# Designing a minibinder against a response regulator receiver domain

The target was a response regulator receiver domain-containing protein from Bacteroidota.

Target sequence: MIPKKNETAEKKILMIVDDDKDDRFFFRSAIRKYNPSFECIEAENGDDALKQLRKSEQLPDFIFLDLNMPKMDGRECLEELKKDNTLKNIPVIIYSTSEYKLDKEVTKDLGADYFLTKLSDIYPLPEELIKAMNEVAEKP

Starting minibinder, 85 residues: SEEEEIRRLLEELERNFKEFVERFPEVDDEDPYEIFDAYKNRYVTKERRRKLSEENRKRLEELEKKLKKKGVKEYRKLVEERKKQ

Folding the sequences together gives this model.
């Protein structure tokens, strides 16, 4: 269970991989609203994300991964994450504007743990992000 | 009409920006101009702008700038009120 504000539970580290600075801002804002003790780390594309993760002493508890990014897109990034023995166990939530069934199927086959479609309405974003993480954490 | 579309876009942008900043005091330490622009980019998309003539797209842009100044001024008052509590 993902702890709420005012709980003494373990701090979570969340990574957002997205080339859109506005989407990263809304993500960070939503997580701060849910639990300000959570740490948000940001990457602008798959290559940036992998460089940060390979240098990091402390890995994120979840990766939210956009699909369409320059340099290294989300599908390529997901493949690289799941090939790496130190990174492959980090849950990956795809976070994309795509509504295509094929995108959901391909990313699942590549090892994504969940697919969350971005909505235009930002108001429910804190609840949507937490719901996605709870779904992943509760899978056997 | 294009005039009606411009009015609707500005009214929706103003309302939605106000609702966002009222709900998210967690962003009170961010640059308010950047907050406004993030919300504007999410709401007033290229598709919505493309429905307008070039002249009216320029008019919308100027009205958005005026709305941003007003919105940020009102938001700064909200932040100051929150700090007093």
């Amino acid at each position: 269970m993902i702890p709420k504000k005012n709980e003494t539970a373990e701090k979570k580290i969340l990574m957002i991989v997205d080339d859109d600075k506005d989407d990263r801002f809304f993500f960070r804002s939503a997580i701060r609203k849910y639990n300000p003790s959570f740490e948000c780390i940001e990457a602008e594309n798959g290559d940036d994300a992998l460089k940060q993760l390979r240098k990091s002493e402390q890995l994120p508890d979840f990766i939210f991964l956009d699909l369409n990014m320059p340099k290294m897109d989300g599908r390529e990034c997901l493949e690289e994450l799941k090939k790496d023995n130190t990174l492959k166990n980090i849950p990956v939530i795809i976070y994309s504007t795509s509504e295509y069934k094929l995108d959901k199927e391909v990313t699942k086959d590549l090892g994504a743990d969940y697919f969350l479609t971005k909505l235009s309405d930002i108001y429910p974003l804190p609840e949507e992000l937490i719901k996605a993480m709870n779904e992943v954490a509760e899978k056997p | 009409s294009e005039e009606e579309e411009i009015r609707r876009l500005l009214e929706e942008l103003e309302r939605n920006f106000k609702e966002f900043v009222e709900r998210f005091p967690e962003v009170d330490d961010e640059d308010p101009y950047e907050i406004f622009d993030a919300y504007k980019n999410r709401y007033v998309t290229k598709e919505r702008r493309r429905k307008l003539s070039e002249e009216n797209r320029k008019r919308l842009e100027e009205l958005e700038k005026k709305l941003k100044k007003k919105g940020v001024k009102e938001y700064r008052k909200l932040v100051e009120e929150r700090k007093k509590q």

The structures and effects on binding described here are a prediction model's estimates, presumably sensible but never measured.

## The binder's loop and the end of its first helix

Trial 1 made the substitution E26V in the loop after the binder's first helix, and it was predicted to impair binding. Glu26 had rested against the target's Arg32 and Lys33, with a backbone hydrogen bond to the arginine and a salt bridge to the lysine. With valine there, the binder could no longer be placed reliably on the target. Valine is short and uncharged, so losing the attraction to this positive patch was a plausible cause. The starting design remained the running best.

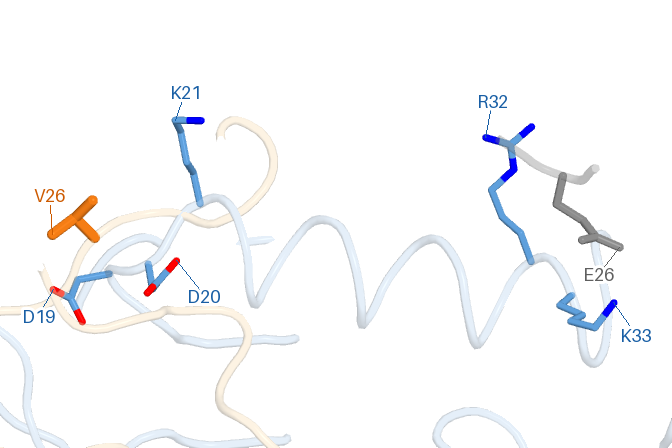
E26V laid onto the earlier pose, with the old side chain in gray, the new one in orange and target residues, including Arg32 and Lys33, in blue. Only one of the repeated predictions is pictured each time, with dashes for its possible hydrogen bonds; the text counts only contacts that most of the models share.

In trial 2, D29P, further along the same loop, made the modelled interface deteriorate. The binder's Asp29 had formed a salt bridge with the target's Arg32, whereas the variant had no convincing bound arrangement. Proline both removes the charge and restricts the backbone, and either effect could have been responsible.

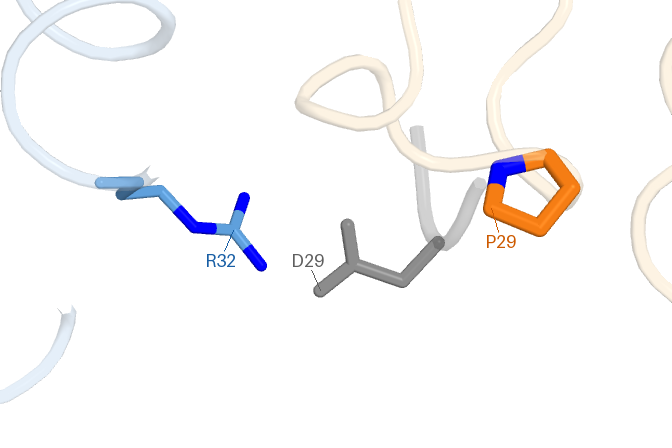
D29P overlaid on the earlier pose, with the target's Arg32.

Trial 3 tested E30D, which was expected to hurt binding. From the binder's loop, Glu30 had lain against the target's Phe25 and made salt bridges with its Arg28 and Arg32. Aspartate keeps the negative charge but is one methylene shorter, and with it the docking became uncertain. Reach therefore seemed to matter here as well as charge.

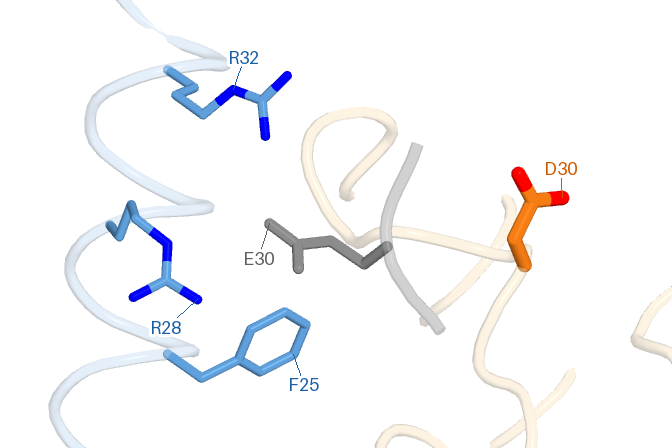
E30D superimposed on the earlier pose, with the target's Phe25, Arg28 and Arg32.

With R23I, at the end of the binder's first helix, trial 4 was predicted to impair binding. Arg23 had leaned on the target's Tyr123, hydrogen-bonded to that residue's backbone and paired with the target's Glu127. It also made a backbone hydrogen bond to the target's Lys33, whose like charge sat close by. Isoleucine removed that possible repulsion, yet no dependable complex emerged. The long, polar arginine apparently offered more than it cost.

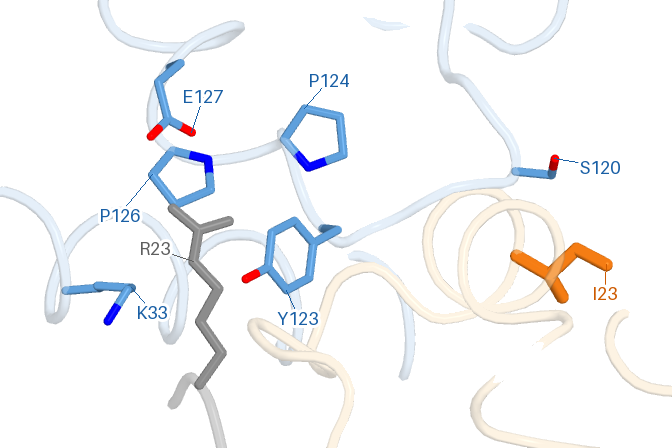
R23I laid onto the earlier pose, near target residues including Lys33, Tyr123 and Glu127.

Trial 5 put F24L at the start of the binder's loop, and the modelled interface deteriorated. The ring of Phe24 had nestled against the target's Ser29, Lys33 and Pro126, while the leucine variant found no well-defined position. Leucine is also hydrophobic, so the size and flat face of the ring may have been what suited this spot.

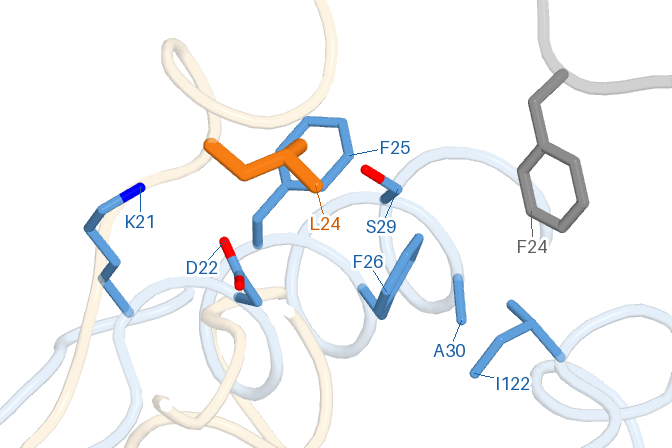
F24L overlaid on the earlier pose, with target residues including Phe25, Phe26, Ser29 and Ile122.

## The binder's third and fourth helices

R48E, a charge reversal in the binder's third helix, was expected to hurt binding in trial 6. Arg48 had no consistent contact with the target, yet the glutamate variant could not be docked with confidence. The contacts did not explain this. The starting complex may simply have been easy to unsettle, which is a reason to read the earlier losses cautiously too. None of the substitutions so far was kept.

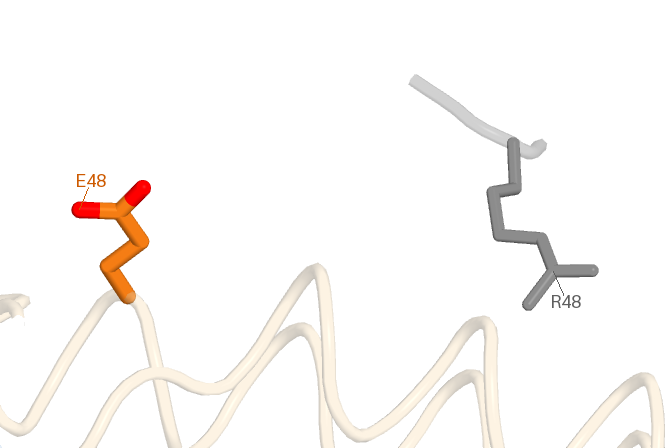
R48E superimposed on the earlier pose, with no target residue near enough to draw.

Trial 7 introduced G71L in the binder's fourth helix and was predicted to improve binding. Neither glycine nor leucine steadily touched the target, but contacts shifted elsewhere. The binder's Glu19 came to rest against the target's Tyr123, and the binder's Phe20 gained a backbone hydrogen bond to the same tyrosine. Meanwhile the binder's Arg23 lost its hydrogen bond to that tyrosine's backbone and its salt bridge with the target's Glu127.

Leucine favors a helix much more than flexible glycine does, so it may have steadied the binder's fold, although the contacts could not establish that. The G71L design became the running best.

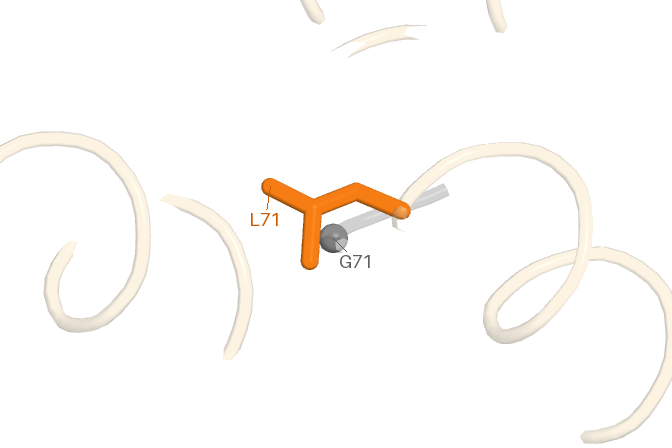
G71L, with no target residue close enough to be shown.

## Along the binder's first helix

In trial 8, E22K left the modelled interface about as good as that of the running best. The binder's position 22 made no lasting contact with the target as either glutamate or lysine. Both residues sit comfortably in helices, which probably made the charge reversal easy to tolerate. It was not carried forward.

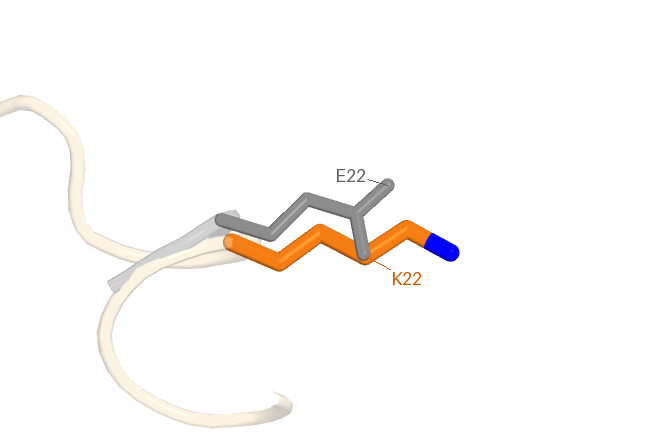
E22K, with no target residue within drawing range.

Trial 9, N16H, was expected neither to help nor to hurt. The binder's Asn16 had only grazed the target's Tyr123, and histidine made no regular contact. The backbone hydrogen bond between the binder's Phe20 and that tyrosine disappeared, as did a contact between the binder's Arg42 and the target's Ser120, suggesting that neither was decisive. The running best kept its asparagine.

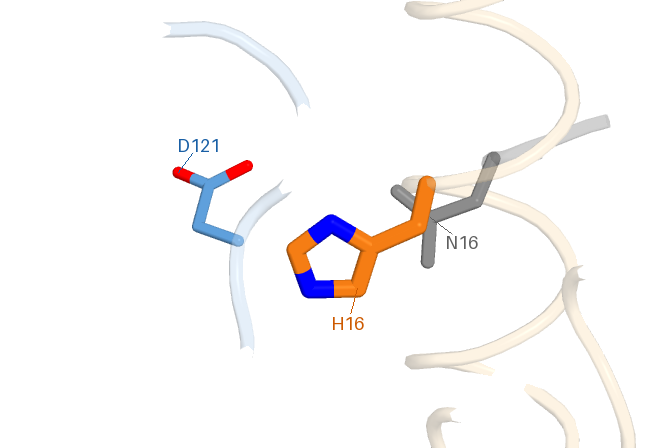
N16H, shown with the target's Asp121.

## Around the target's Phe25 and Phe26

Trial 10 placed I35H in the binder's second helix, and the modelled interface deteriorated sharply. Ile35 had sat against the ring of the target's Phe25, and with histidine the binder had no trustworthy placement. A more polar, differently shaped side chain was probably a poor cover for that hydrophobic surface, though it might also have disturbed the binder's own packing.

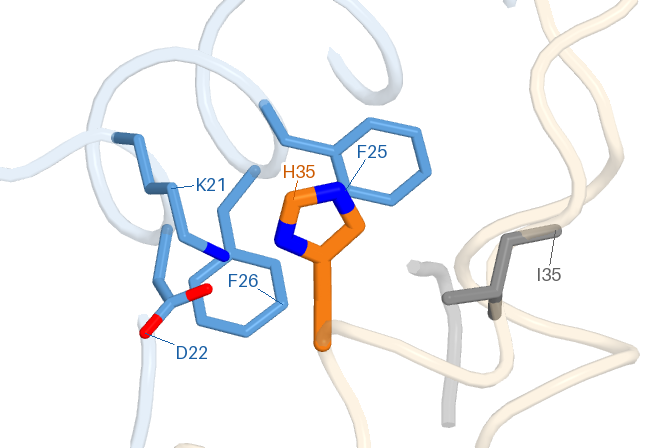
I35H, with the target's Lys21, Asp22, Phe25 and Phe26.

The loop substitution V27T was predicted to impair binding in trial 11. The binder's Val27 had also touched the target's Phe25, whereas threonine merely brushed the target's Ser29. Next door, the binder's Glu26 lost its contact with the target's Arg32 and its salt bridge with Lys33. The binder's Phe20 lost its backbone hydrogen bond too, although its Arg23 regained the pairing with the target's Glu127. Threonine is nearly valine's shape, with a hydroxyl replacing a methyl, so the result pointed to a need for nonpolar character. Valine stayed.

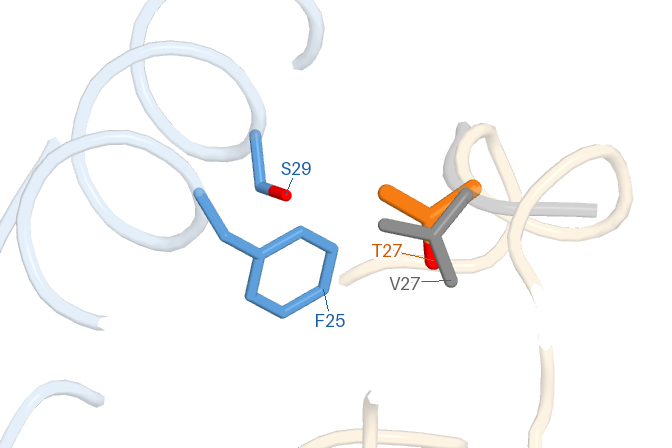
V27T, with the target's Phe25 and Ser29.

Trial 12 made Y39V in the binder's second helix, and the modelled interface improved greatly. Tyr39 had pressed against the target's Phe26 and Ile122, while valine only just reached Phe26. No new contacts appeared elsewhere, so contacts alone did not account for the gain. Perhaps the bulky tyrosine had crowded this hydrophobic patch, and a smaller side chain let the surrounding residues settle better. The design carrying both G71L and Y39V became the running best.

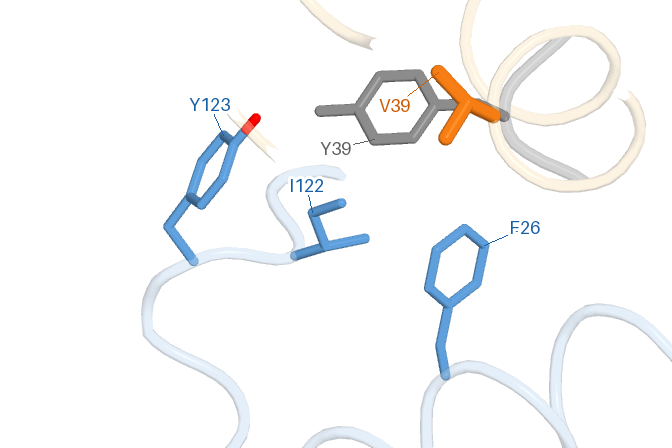
Y39V, with the target's Phe26, Ile122 and Tyr123.

In trial 13, F20L in the binder's first helix was expected to hurt binding. Phe20 had spanned the target's Phe25, Phe26, Ile122 and Tyr123. Leucine still met Phe25 and Ile122 and kept the backbone hydrogen bond to Tyr123, but it no longer packed against Phe26 or Tyr123. The smaller side chain seemed unable to cover the whole aromatic cluster, and it was dropped.

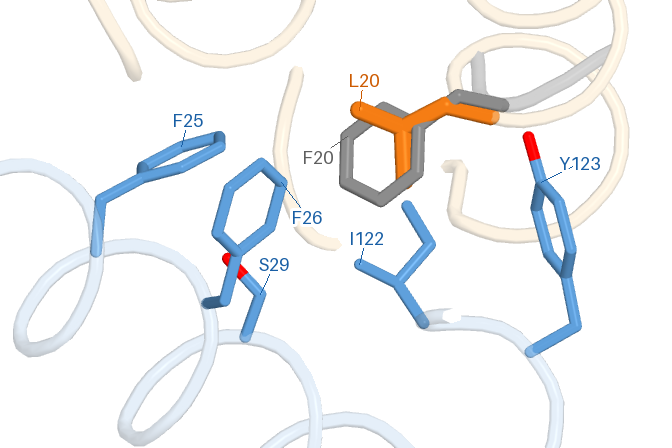
F20L, with the target's Phe25, Phe26, Ser29, Ile122 and Tyr123.

Trial 14 tried F20W at the same position and was predicted to impair binding severely. On the target, tryptophan kept Phe26, Ile122 and Tyr123 as neighbors, extended to Ser29, Ala30, Lys33, Leu125 and Pro126, and hydrogen-bonded to Ser29. However, it gave up Phe25 and the backbone hydrogen bond to Tyr123. Among other shifts, the binder's Phe24 lost touch with the target's Ser29 and Tyr123, while the binder's Arg23 and Glu26 gained polar contacts.

The larger ring probably intruded on space that the binder's Phe24 had used. Together with the leucine result, this suggested a site sized for phenylalanine, where touching more of the target did not mean fitting it better. The running best was unchanged.

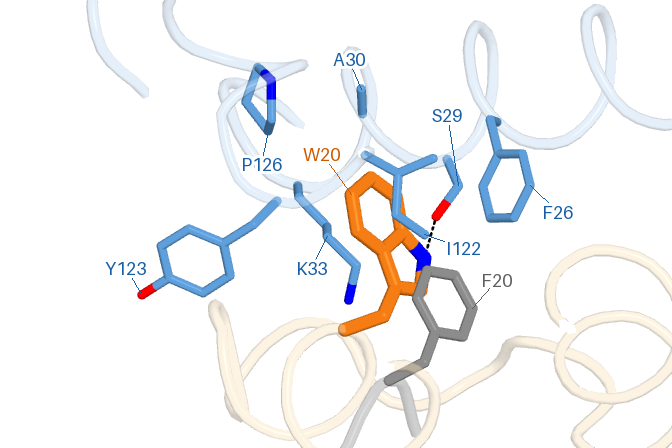
F20W, with target residues including Phe26, Ser29, Lys33, Tyr123 and Pro126.

## Back along the first helix and loop

E19M made little difference to predicted binding in trial 15. Methionine lay against the target's Tyr123 just as the binder's Glu19 had, so that contact apparently needed no charge. The binder's Arg23 gained interactions with the target's Lys33, Tyr123 and Glu127, while the binder's Phe24 and Ile35 lost their contacts with the target's Tyr123 and Phe25, respectively. These shifts may have cancelled out, and the substitution was not retained.

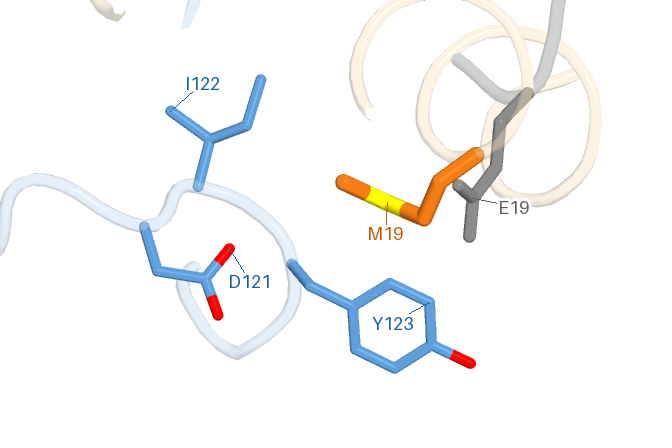
E19M, with the target's Asp121, Ile122 and Tyr123.

With V27E in trial 16, the modelled interface deteriorated. The new glutamate formed a salt bridge with the target's Arg32 but abandoned valine's contact with the target's Phe25. The binder picked up contacts with the target's Ser29, Ala30 and Lys33, but its Phe20 parted from the target's Tyr123, and its Glu26 from the target's Arg32. As with threonine, a polar residue here seemed a poor exchange for hydrophobic contact, even with an opposite charge within reach.

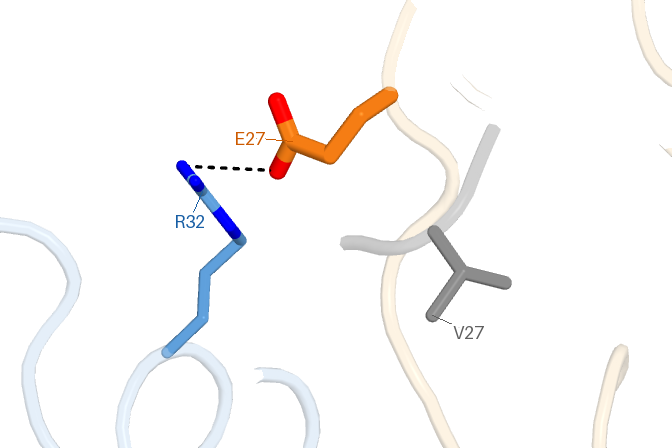
V27E with the target's Arg32, the old binder laid onto the new pose.

Trial 17, F24V, was expected to hurt binding a great deal. In the running best, the binder's Phe24 reached the target's Ser29, Lys33, Tyr123 and Pro126, and valine retained only Lys33. This agreed with the earlier leucine trial, although that was made on a different background. Smaller aliphatic side chains apparently could not bridge this part of the target as the ring did.

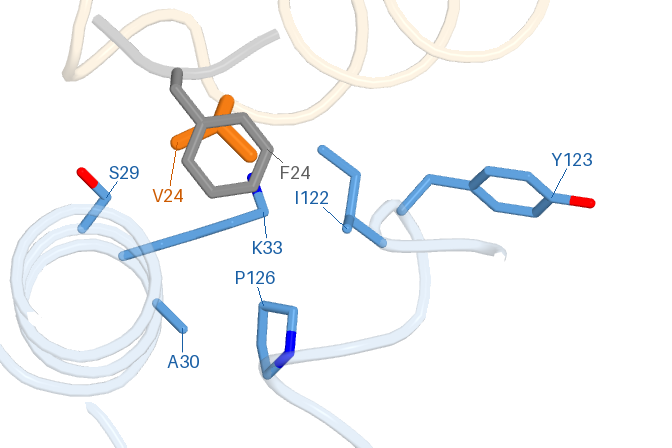
F24V, with target residues including Ser29, Lys33, Tyr123 and Pro126.

In trial 18, E14R in the binder's first helix left predicted binding essentially unchanged. Neither glutamate nor arginine engaged the target consistently, so the charge at this position probably mattered little to the interface. The substitution was not adopted.

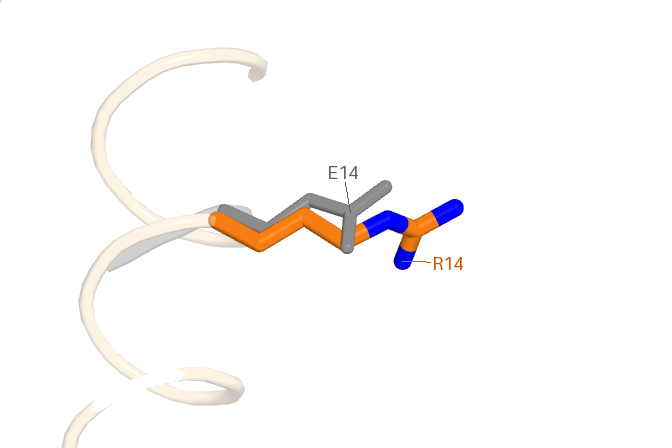
E14R, with no target residue near enough to appear.

## What this target wants from a binder

The best design overall carried G71L and Y39V. It was predicted to bind far better than the starting design, and its interface was modelled with confidence.

Final sequence: SEEEEIRRLLEELERNFKEFVERFPEVDDEDPYEIFDAVKNRYVTKERRRKLSEENRKRLEELEKKLKKKLVKEYRKLVEERKKQ

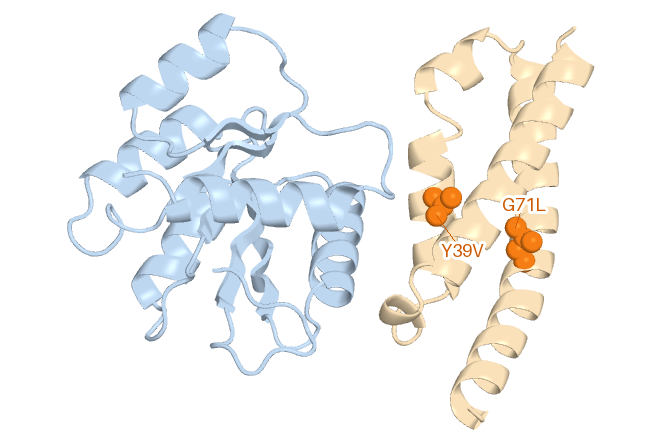
The whole final complex, with the target in pale blue, the binder in pale orange and the side chains that differ from the start as orange spheres.

The predictions favored a closely fitted hydrophobic center over the target's Phe25, Phe26, Ile122, Tyr123 and Pro126. On the binder, that meant phenylalanine at positions 20 and 24, with nonpolar Val27 and Ile35 against the target's Phe25. Binder position 39 did much better with compact valine than with tyrosine. Away from the interface, leucine was preferred to glycine at position 71, possibly because it supported the helix.

Around that center, the predictions favored complementary charges. The binder's acidic Glu26, Asp29 and Glu30 faced the target's Arg28, Arg32 and Lys33, with glutamate's length preferred at position 30. Arginine did better than isoleucine at binder position 23, beside the target's Tyr123. The binder's Ala38 and Asn41 met the target's Asp22, and the binder's Arg42 paired with the target's Asp23, but those positions were never varied. The substitutions tried at binder positions 14, 16, 19 and 22 made little difference.

The changes to avoid in the binder, by these predictions, were shrinking either central phenylalanine, enlarging position 20 to tryptophan, and putting polar side chains at positions 27 or 35. Removing the loop's acidic groups or reversing the charge of Arg48 was also disfavored, though both were tested only in the starting design. Side chains that matched the size and polarity of their site generally fared better than those that simply added contacts.